# A nanobody against a Pseudodesulfovibrio DUF3088 protein

The surface covered by this nanobody combined an exposed strand, neighbouring helices and loops bearing aromatic and basic side chains. It belonged to a DUF3088 domain-containing protein from Pseudodesulfovibrio, of which the sequence below may be a single domain. All structures and outcomes here were computational predictions, with nothing measured at the bench.

Target: MKDILFLLRGDFTKDTIGPFYCPDCIALEGILSYFPELREKINVVYVDYDQPRKALVDVLGEENQSCPALVLANPAQAGGLGITVKKSQFRSFLDDQKDILHYLHQIHGTSRAAS

Starting nanobody: DVQLVESGGGLVQAGGSLRLSCAASGFTLGDYFMYWGRQAPGKGREWVSGIYPDEDRAAYASSVKGRFTISRDNAKNTLYLQMNNLKPEDTALYYCVKEHFEDDEDGYHKELTLYWGQGTQVTVSS

Numbering runs sequentially along each chain and follows no antibody scheme. At the start, binder F33, Y35, W47, Y52 and A59 gathered around target M1 and the F90–R91 loop. CDR3 formed a salt bridge from E99 to target R91 and ran along the target's N43–Y46 strand. Each design was built on the current lead and compared with it.

## Design 1: G50D, A59P, F101Y

With G50D and A59P in CDR2 and F101Y in CDR3, predicted binding was far weaker, and no reliable pose emerged. Binder G50 had grazed target F90, A59 had rested against it, and F101 had covered target I4, N43 and V45. A charge or a rigid proline beside F90 may have been disruptive, but the mutations could not be separated. The starting nanobody remained the lead.

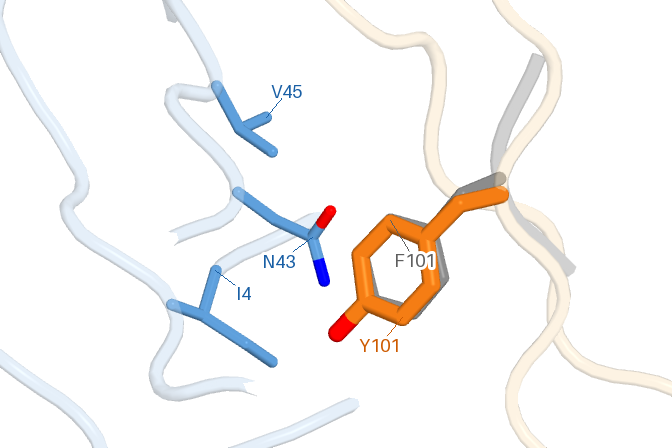
F101Y near target I4, N43 and V45, with the old side chain gray, the new one orange and target residues blue. Throughout, dashed lines are the polar contacts of just the one model drawn; a bond that most other predictions lack is treated as absent in the text.

## Design 2: Y35R, Y108L

Y35R in CDR1 and Y108L in CDR3 came out ahead in the prediction. Binder R35 traded the tyrosine's contact with target F90 for a hydrogen bond to the target V59 backbone, despite lying near the like-charged target R91. L108 kept the backbone hydrogen bond to target R39 and added packing against it. Binder Y52 also reached target R91, while W47 lost its bond to the target D58 backbone. Either mutation could have supplied the gain, and both were carried forward.

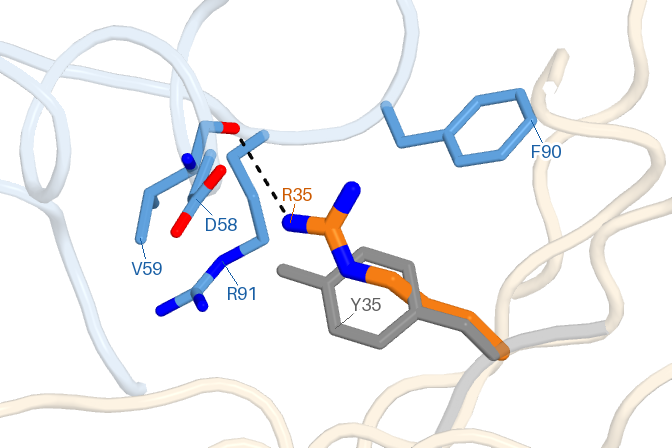
Y35R with target D58, V59, F90 and R91.

## Design 3: H109S

The CDR3 mutation H109S was expected to enhance affinity. Histidine had touched target V44 and Y46, whereas serine touched only Y46, and binder L112 shifted from target A55 toward I4. A smaller residue may have let the loop settle against the strand, though the contacts did not establish this. S109 joined the lead.

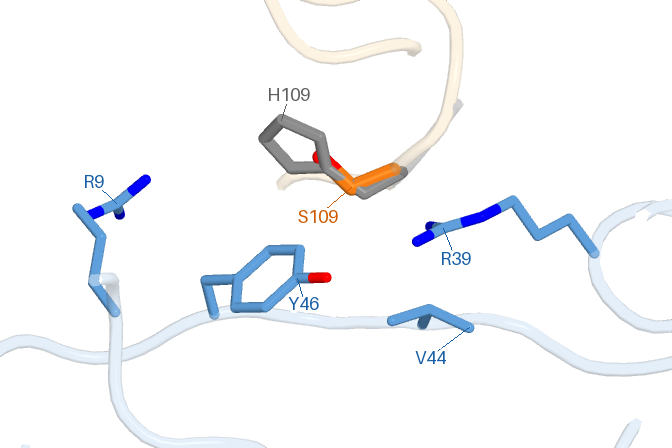
H109S with target R9, R39, V44 and Y46.

## Design 4: L114M

L114M, late in CDR3, scored about level with the current lead in the prediction. The longer, flexible methionine kept leucine's contact with target D58 and extended to V59, and binder W47 regained its bond to the D58 backbone. Binder L112, however, exchanged target I4 and V59 for F6. The gains and losses apparently cancelled, and the mutation was not kept.

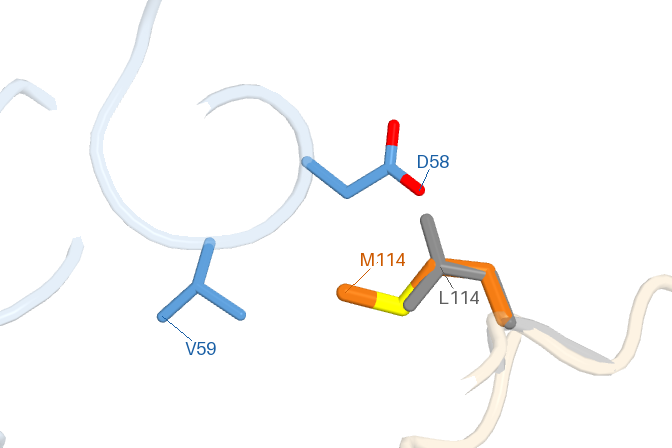
L114M beside target D58 and V59.

## Design 5: K110Y, E111K, L114M

Predicted binding was stronger with K110Y, E111K and L114M together in CDR3. Like the lysine before it, binder Y110 lay against target N43 and paired its backbone with V44. Position 111 had no lasting target contact with either residue, and M114 again reached target V59.

Binder F101 gained contact with target V45, S109 with V44, and W47 with the D58 backbone, while R35 lost its bond to V59. Since L114M alone had been neutral, the benefit probably involved the other mutations or the combination. All three entered the lead.

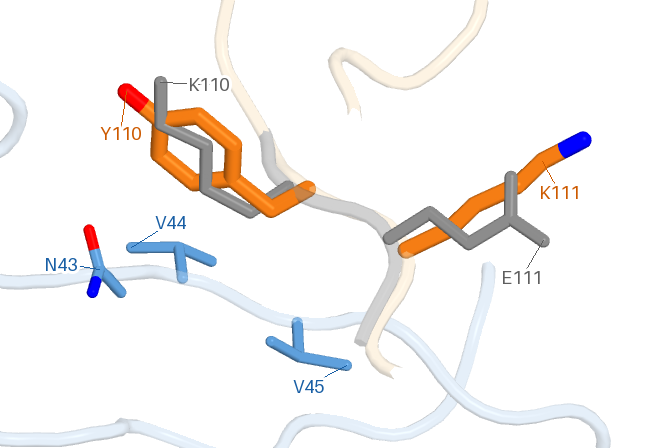
K110Y and E111K with target N43, V44 and V45.

## Design 6: G50K

G50K in CDR2 fell far behind in the prediction. Where glycine had only brushed target F90, lysine pressed against Q89 and F90 and hydrogen-bonded to their backbones. Binder R35 moved to target F90 and the D58 backbone, while W47 lost its bond to D58 and A59 lost F90. The new contacts seemed a poor trade for the arrangement they displaced, perhaps also because they brought positive charge near target R91. G50 was retained.

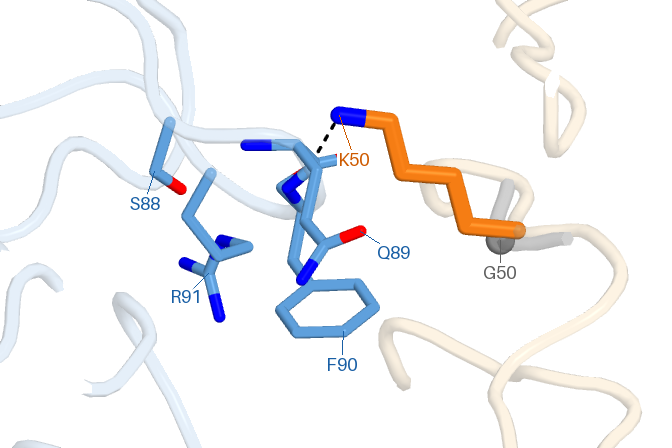
G50K with target S88, Q89, F90 and R91.

## Design 7: F33E, F101A

Combining F33E in CDR1 with F101A in CDR3 was expected to reduce affinity sharply, and the complex could not be placed with confidence. Binder F33 had covered target M1, F90 and R91, and F101 had covered I4, N43 and V45. Removing both rings probably stripped nonpolar packing from two parts of the site at once. Neither mutation was kept.

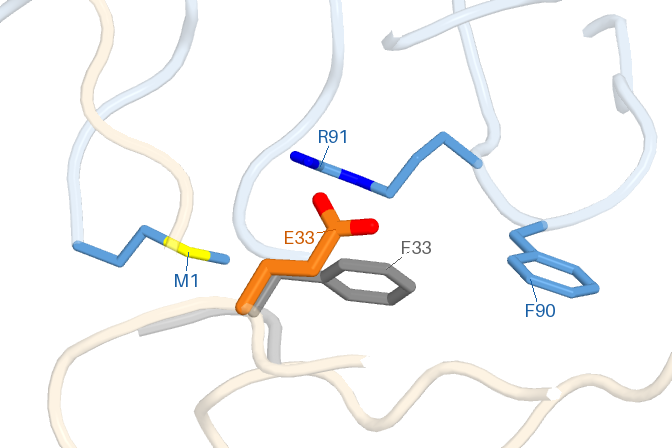
F33E with target M1, F90 and R91, the variant overlaid on the earlier design's pose.

## Design 8: F101Y

On its own, F101Y left predicted binding essentially unchanged. The tyrosine still met target I4 and N43 but lost V45, and binder L112 lost target I4 and V59. The added hydroxyl was thus tolerated, suggesting that the CDR2 mutations had been the larger problem in design 1, although the background differed. The lead kept F101.

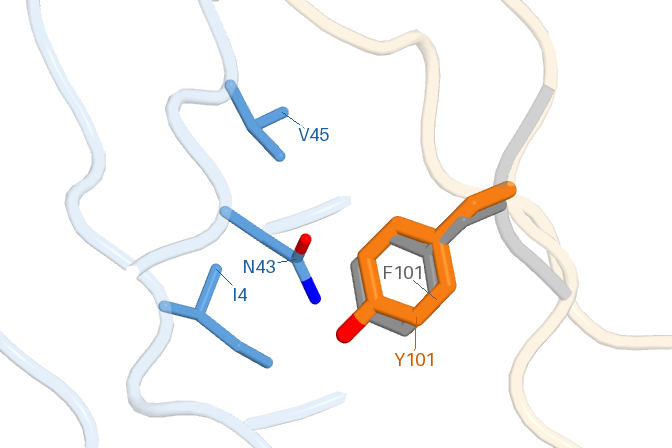
F101Y beside target I4, N43 and V45.

## Design 9: D31G, Y52W, Y110D

D31G, Y52W and Y110D, one in each CDR, scored far below the current lead in the prediction. Binder Y52 had spanned target M1, A73, P75 and R91 and hydrogen-bonded to the S92 backbone. Tryptophan, bulkier and lacking the hydroxyl, contacted only F90, which binder F33 lost.

Position 31 still just grazed target M1. Binder D110 preserved its contacts with target N43 and V44 and added a bond to the V44 backbone. Y52W was therefore the likeliest cause, though it was not isolated. The design was set aside.

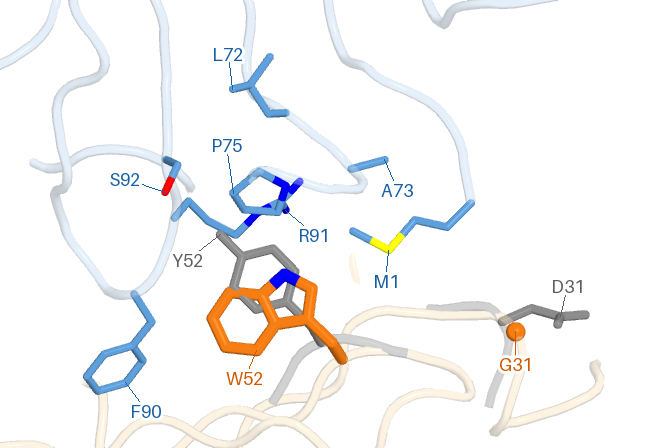
Y52W and D31G with target M1, L72, A73, P75, F90, R91 and S92.

## Design 10: F33D

Predicted binding was much weaker with F33D alone. Aspartate kept target M1 but lost F90 and R91, and the pose shifted. Binder Y52 left target P75 and R91, while framework R45 and W116 met target D58. Even with an arginine nearby, a short acid evidently could not replace the ring's broad nonpolar face. F33 stayed.

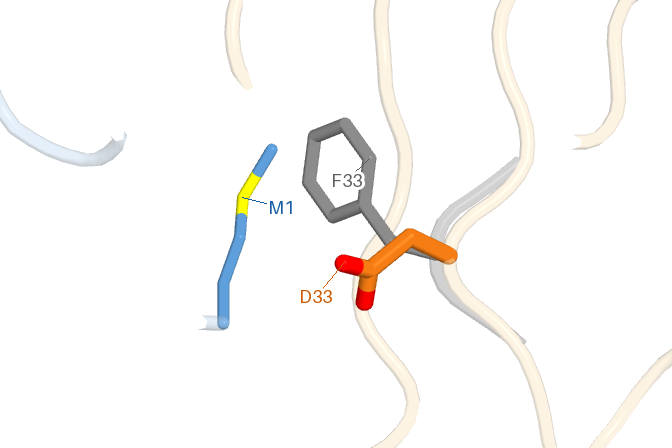
F33D near target M1, with the old binder overlaid on the new pose.

## Design 11: D104T

D104T in CDR3 made little difference to predicted affinity. Binder D104 had formed a salt bridge with target R9, whereas threonine found no persistent partner. Binder L112 also swapped target I4 and V59 for F6. The bridge seemed to contribute little, as is common for charge pairs exposed to water. The lead was unchanged.

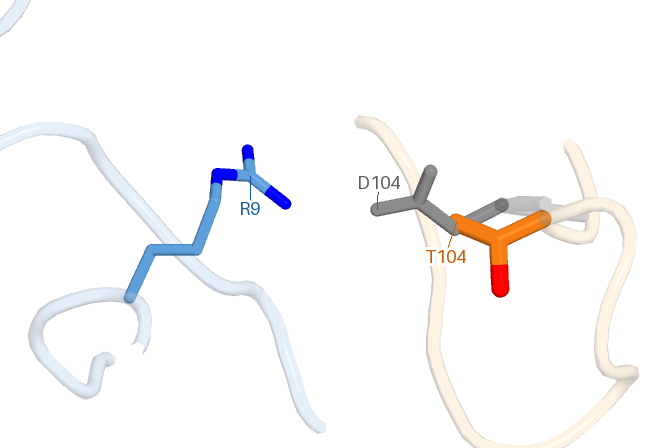
D104T and target R9.

## Design 12: E99H

E99H, at the base of CDR3, came out far behind in the prediction and gave no dependable pose. Glutamate had formed a salt bridge with target R91, which a mostly neutral histidine could not reproduce. Unlike the bridge to target R9, this one appeared central, perhaps because it also offset the charge of binder R35 nearby. E99 was retained.

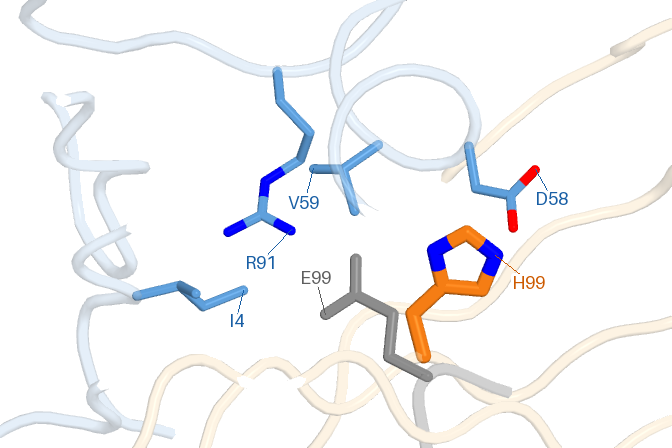
E99H with target I4, D58, V59 and R91, the variant overlaid on the earlier design's pose.

## Design 13: F33L, L108I

The pair F33L and L108I was expected to reduce affinity. Binder I108 reproduced leucine's contacts with target R39, but L33 held only target M1 and R91, losing F90. Binder Y52 left target R91 and moved its hydrogen bond from the S92 backbone to that of F90, while R35 and W47 engaged target Q89. This rearrangement pointed toward F33L without proving it responsible. Neither mutation was adopted.

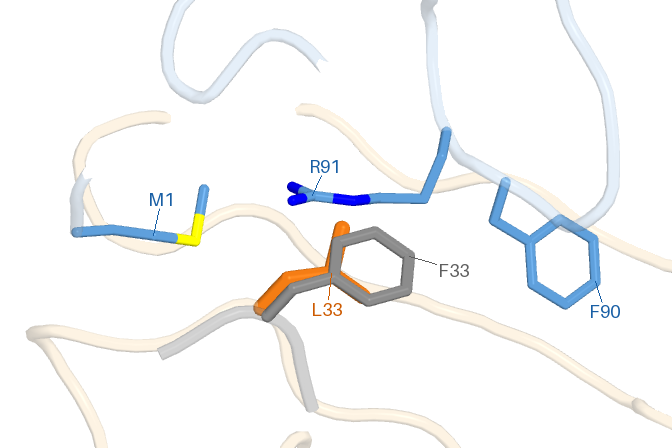
F33L with target M1, F90 and R91.

## Design 14: L108K, S109M

With L108K and S109M in CDR3, predicted binding was weaker. Binder K108 lost the backbone bond to target R39 and scarcely reached it, possibly through charge repulsion. M109 only skimmed target V44 and Y46, where serine had sat snugly, consistent with a preference for a small residue. Binder Y110 gained a backbone bond to target Y46, but D104 lost R9, and Y52 lost R91 and S92. The current lead stood.

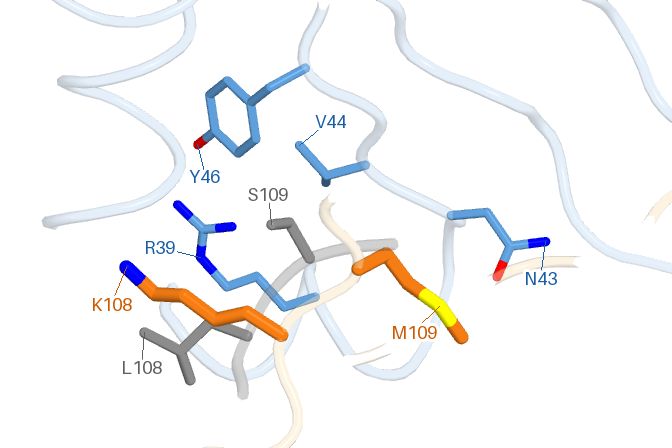
S109M and L108K with target R39, N43, V44 and Y46.

## Design 15: F33M, F101L, Y110L

F33M, F101L and Y110L together scored well below the current lead in the prediction, a large drop. Binder M33 kept the phenylalanine's partners, and L110 kept target N43 and V44. L101 retained target N43 but lost I4 and V45, while binder S109 lost V44. Flexible chains may have fitted less closely than the rings they replaced, but the contacts only partly explained so steep a fall. None was carried forward.

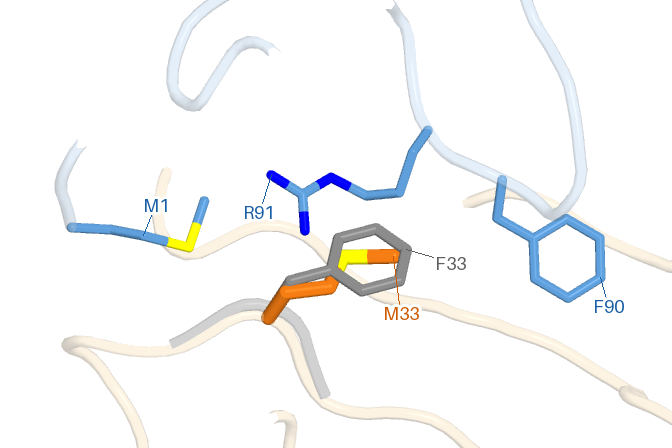
F33M with target M1, F90 and R91.

## Design 16: F33W, E99Y

F33W with E99Y was expected to reduce affinity severely, and no trustworthy pose was found. Tyrosine removed the charge that had paired with target R91, while tryptophan enlarged the ring that had met target M1, F90 and R91. Given design 12, losing E99 could have been enough, so the effect of W33 remained unknown. Both were dropped.

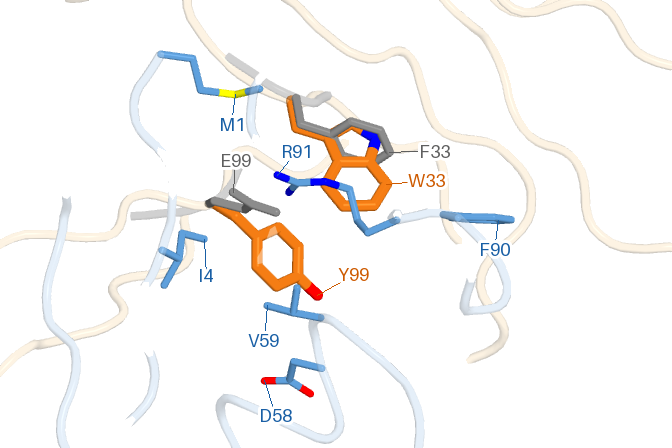
F33W and E99Y with target M1, I4, D58, V59, F90 and R91, the variant overlaid on the earlier design's pose.

## Design 17: D104T, E105P

D104T and E105P in CDR3 came out roughly even in the prediction. The salt bridge to target R9 again disappeared, and binder L112 lost target V59. Position 105 had no stable target contact as either glutamate or proline. This stretch appeared to tolerate both lost charge and a stiffer backbone, but the lead was left as it was.

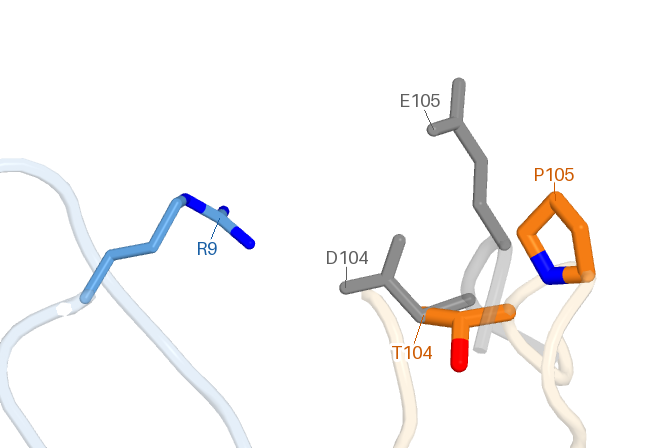
D104T and E105P with target R9.

## Design 18: G50L, F101L

Predicted binding was about the same with G50L in CDR2 and F101L in CDR3. Binder L50 lay against target F90 and R91, where glycine had made almost no contact, while L101 again kept only target N43. Binder F33 exchanged target F90 for A73, Y52 lost R91 and S92, and R35 bonded to the V59 backbone. Position 50 could evidently hold a nonpolar side chain, though gains there may have masked a cost at 101. The design was not adopted.

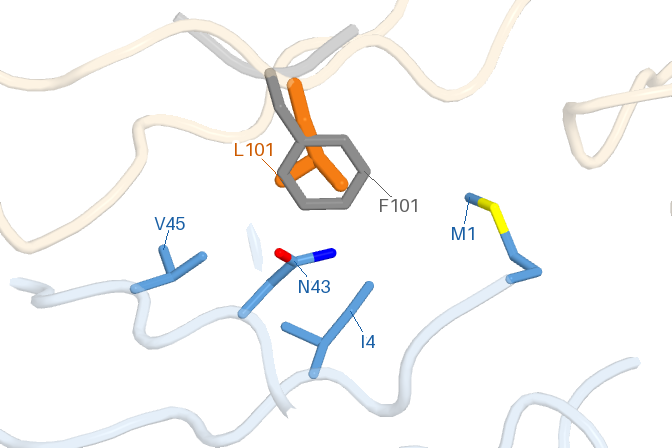
F101L with target M1, I4, N43 and V45.

## The final design

Design 5 was the best overall, carrying Y35R, Y108L, H109S, K110Y, E111K and L114M. Its interface was modelled with confidence, and its predicted binding was far stronger than that of the starting nanobody.

Final nanobody: DVQLVESGGGLVQAGGSLRLSCAASGFTLGDYFMRWGRQAPGKGREWVSGIYPDEDRAAYASSVKGRFTISRDNAKNTLYLQMNNLKPEDTALYYCVKEHFEDDEDGLSYKLTMYWGQGTQVTVSS

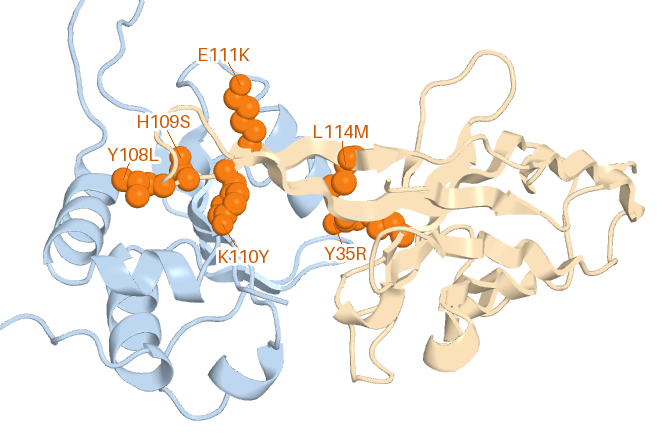
The final complex, with the target pale blue, the binder pale orange and side chains that differ from the start shown as orange spheres.

## What this target wants from a binder

Around target M1, F90 and R91, the predictions favored phenylalanine at binder 33, tyrosine at 52 and glutamate at 99, with W47 and A59 against F90. The evidence was clearest for F33 and E99, where single replacements were very costly. At binder 50, glycine and, in one combination, leucine were accommodated, whereas designs with a charge there fared badly.

Along the target's N43–Y46 strand, the predictions favored a small serine at binder 109, and the backbone pairing of 110 with target V44 persisted across different side chains. Binder 101 accepted either phenylalanine or tyrosine. The best design also placed leucine at 108 against target R39, and nonpolar L112 and M114 against the helix bearing target V59. R35, L108, Y110 and K111 arrived in combinations, so their individual value remained uncertain. Binder 104 and 105 were permissive.

The predictions argued for avoiding an acid at binder 33, lysine at 50, loss of the charge at 99 and, less certainly, tryptophan at 52 or long side chains at 108 and 109. Added hydrogen bonds did not rescue designs that disturbed the packing around target F90 and R91.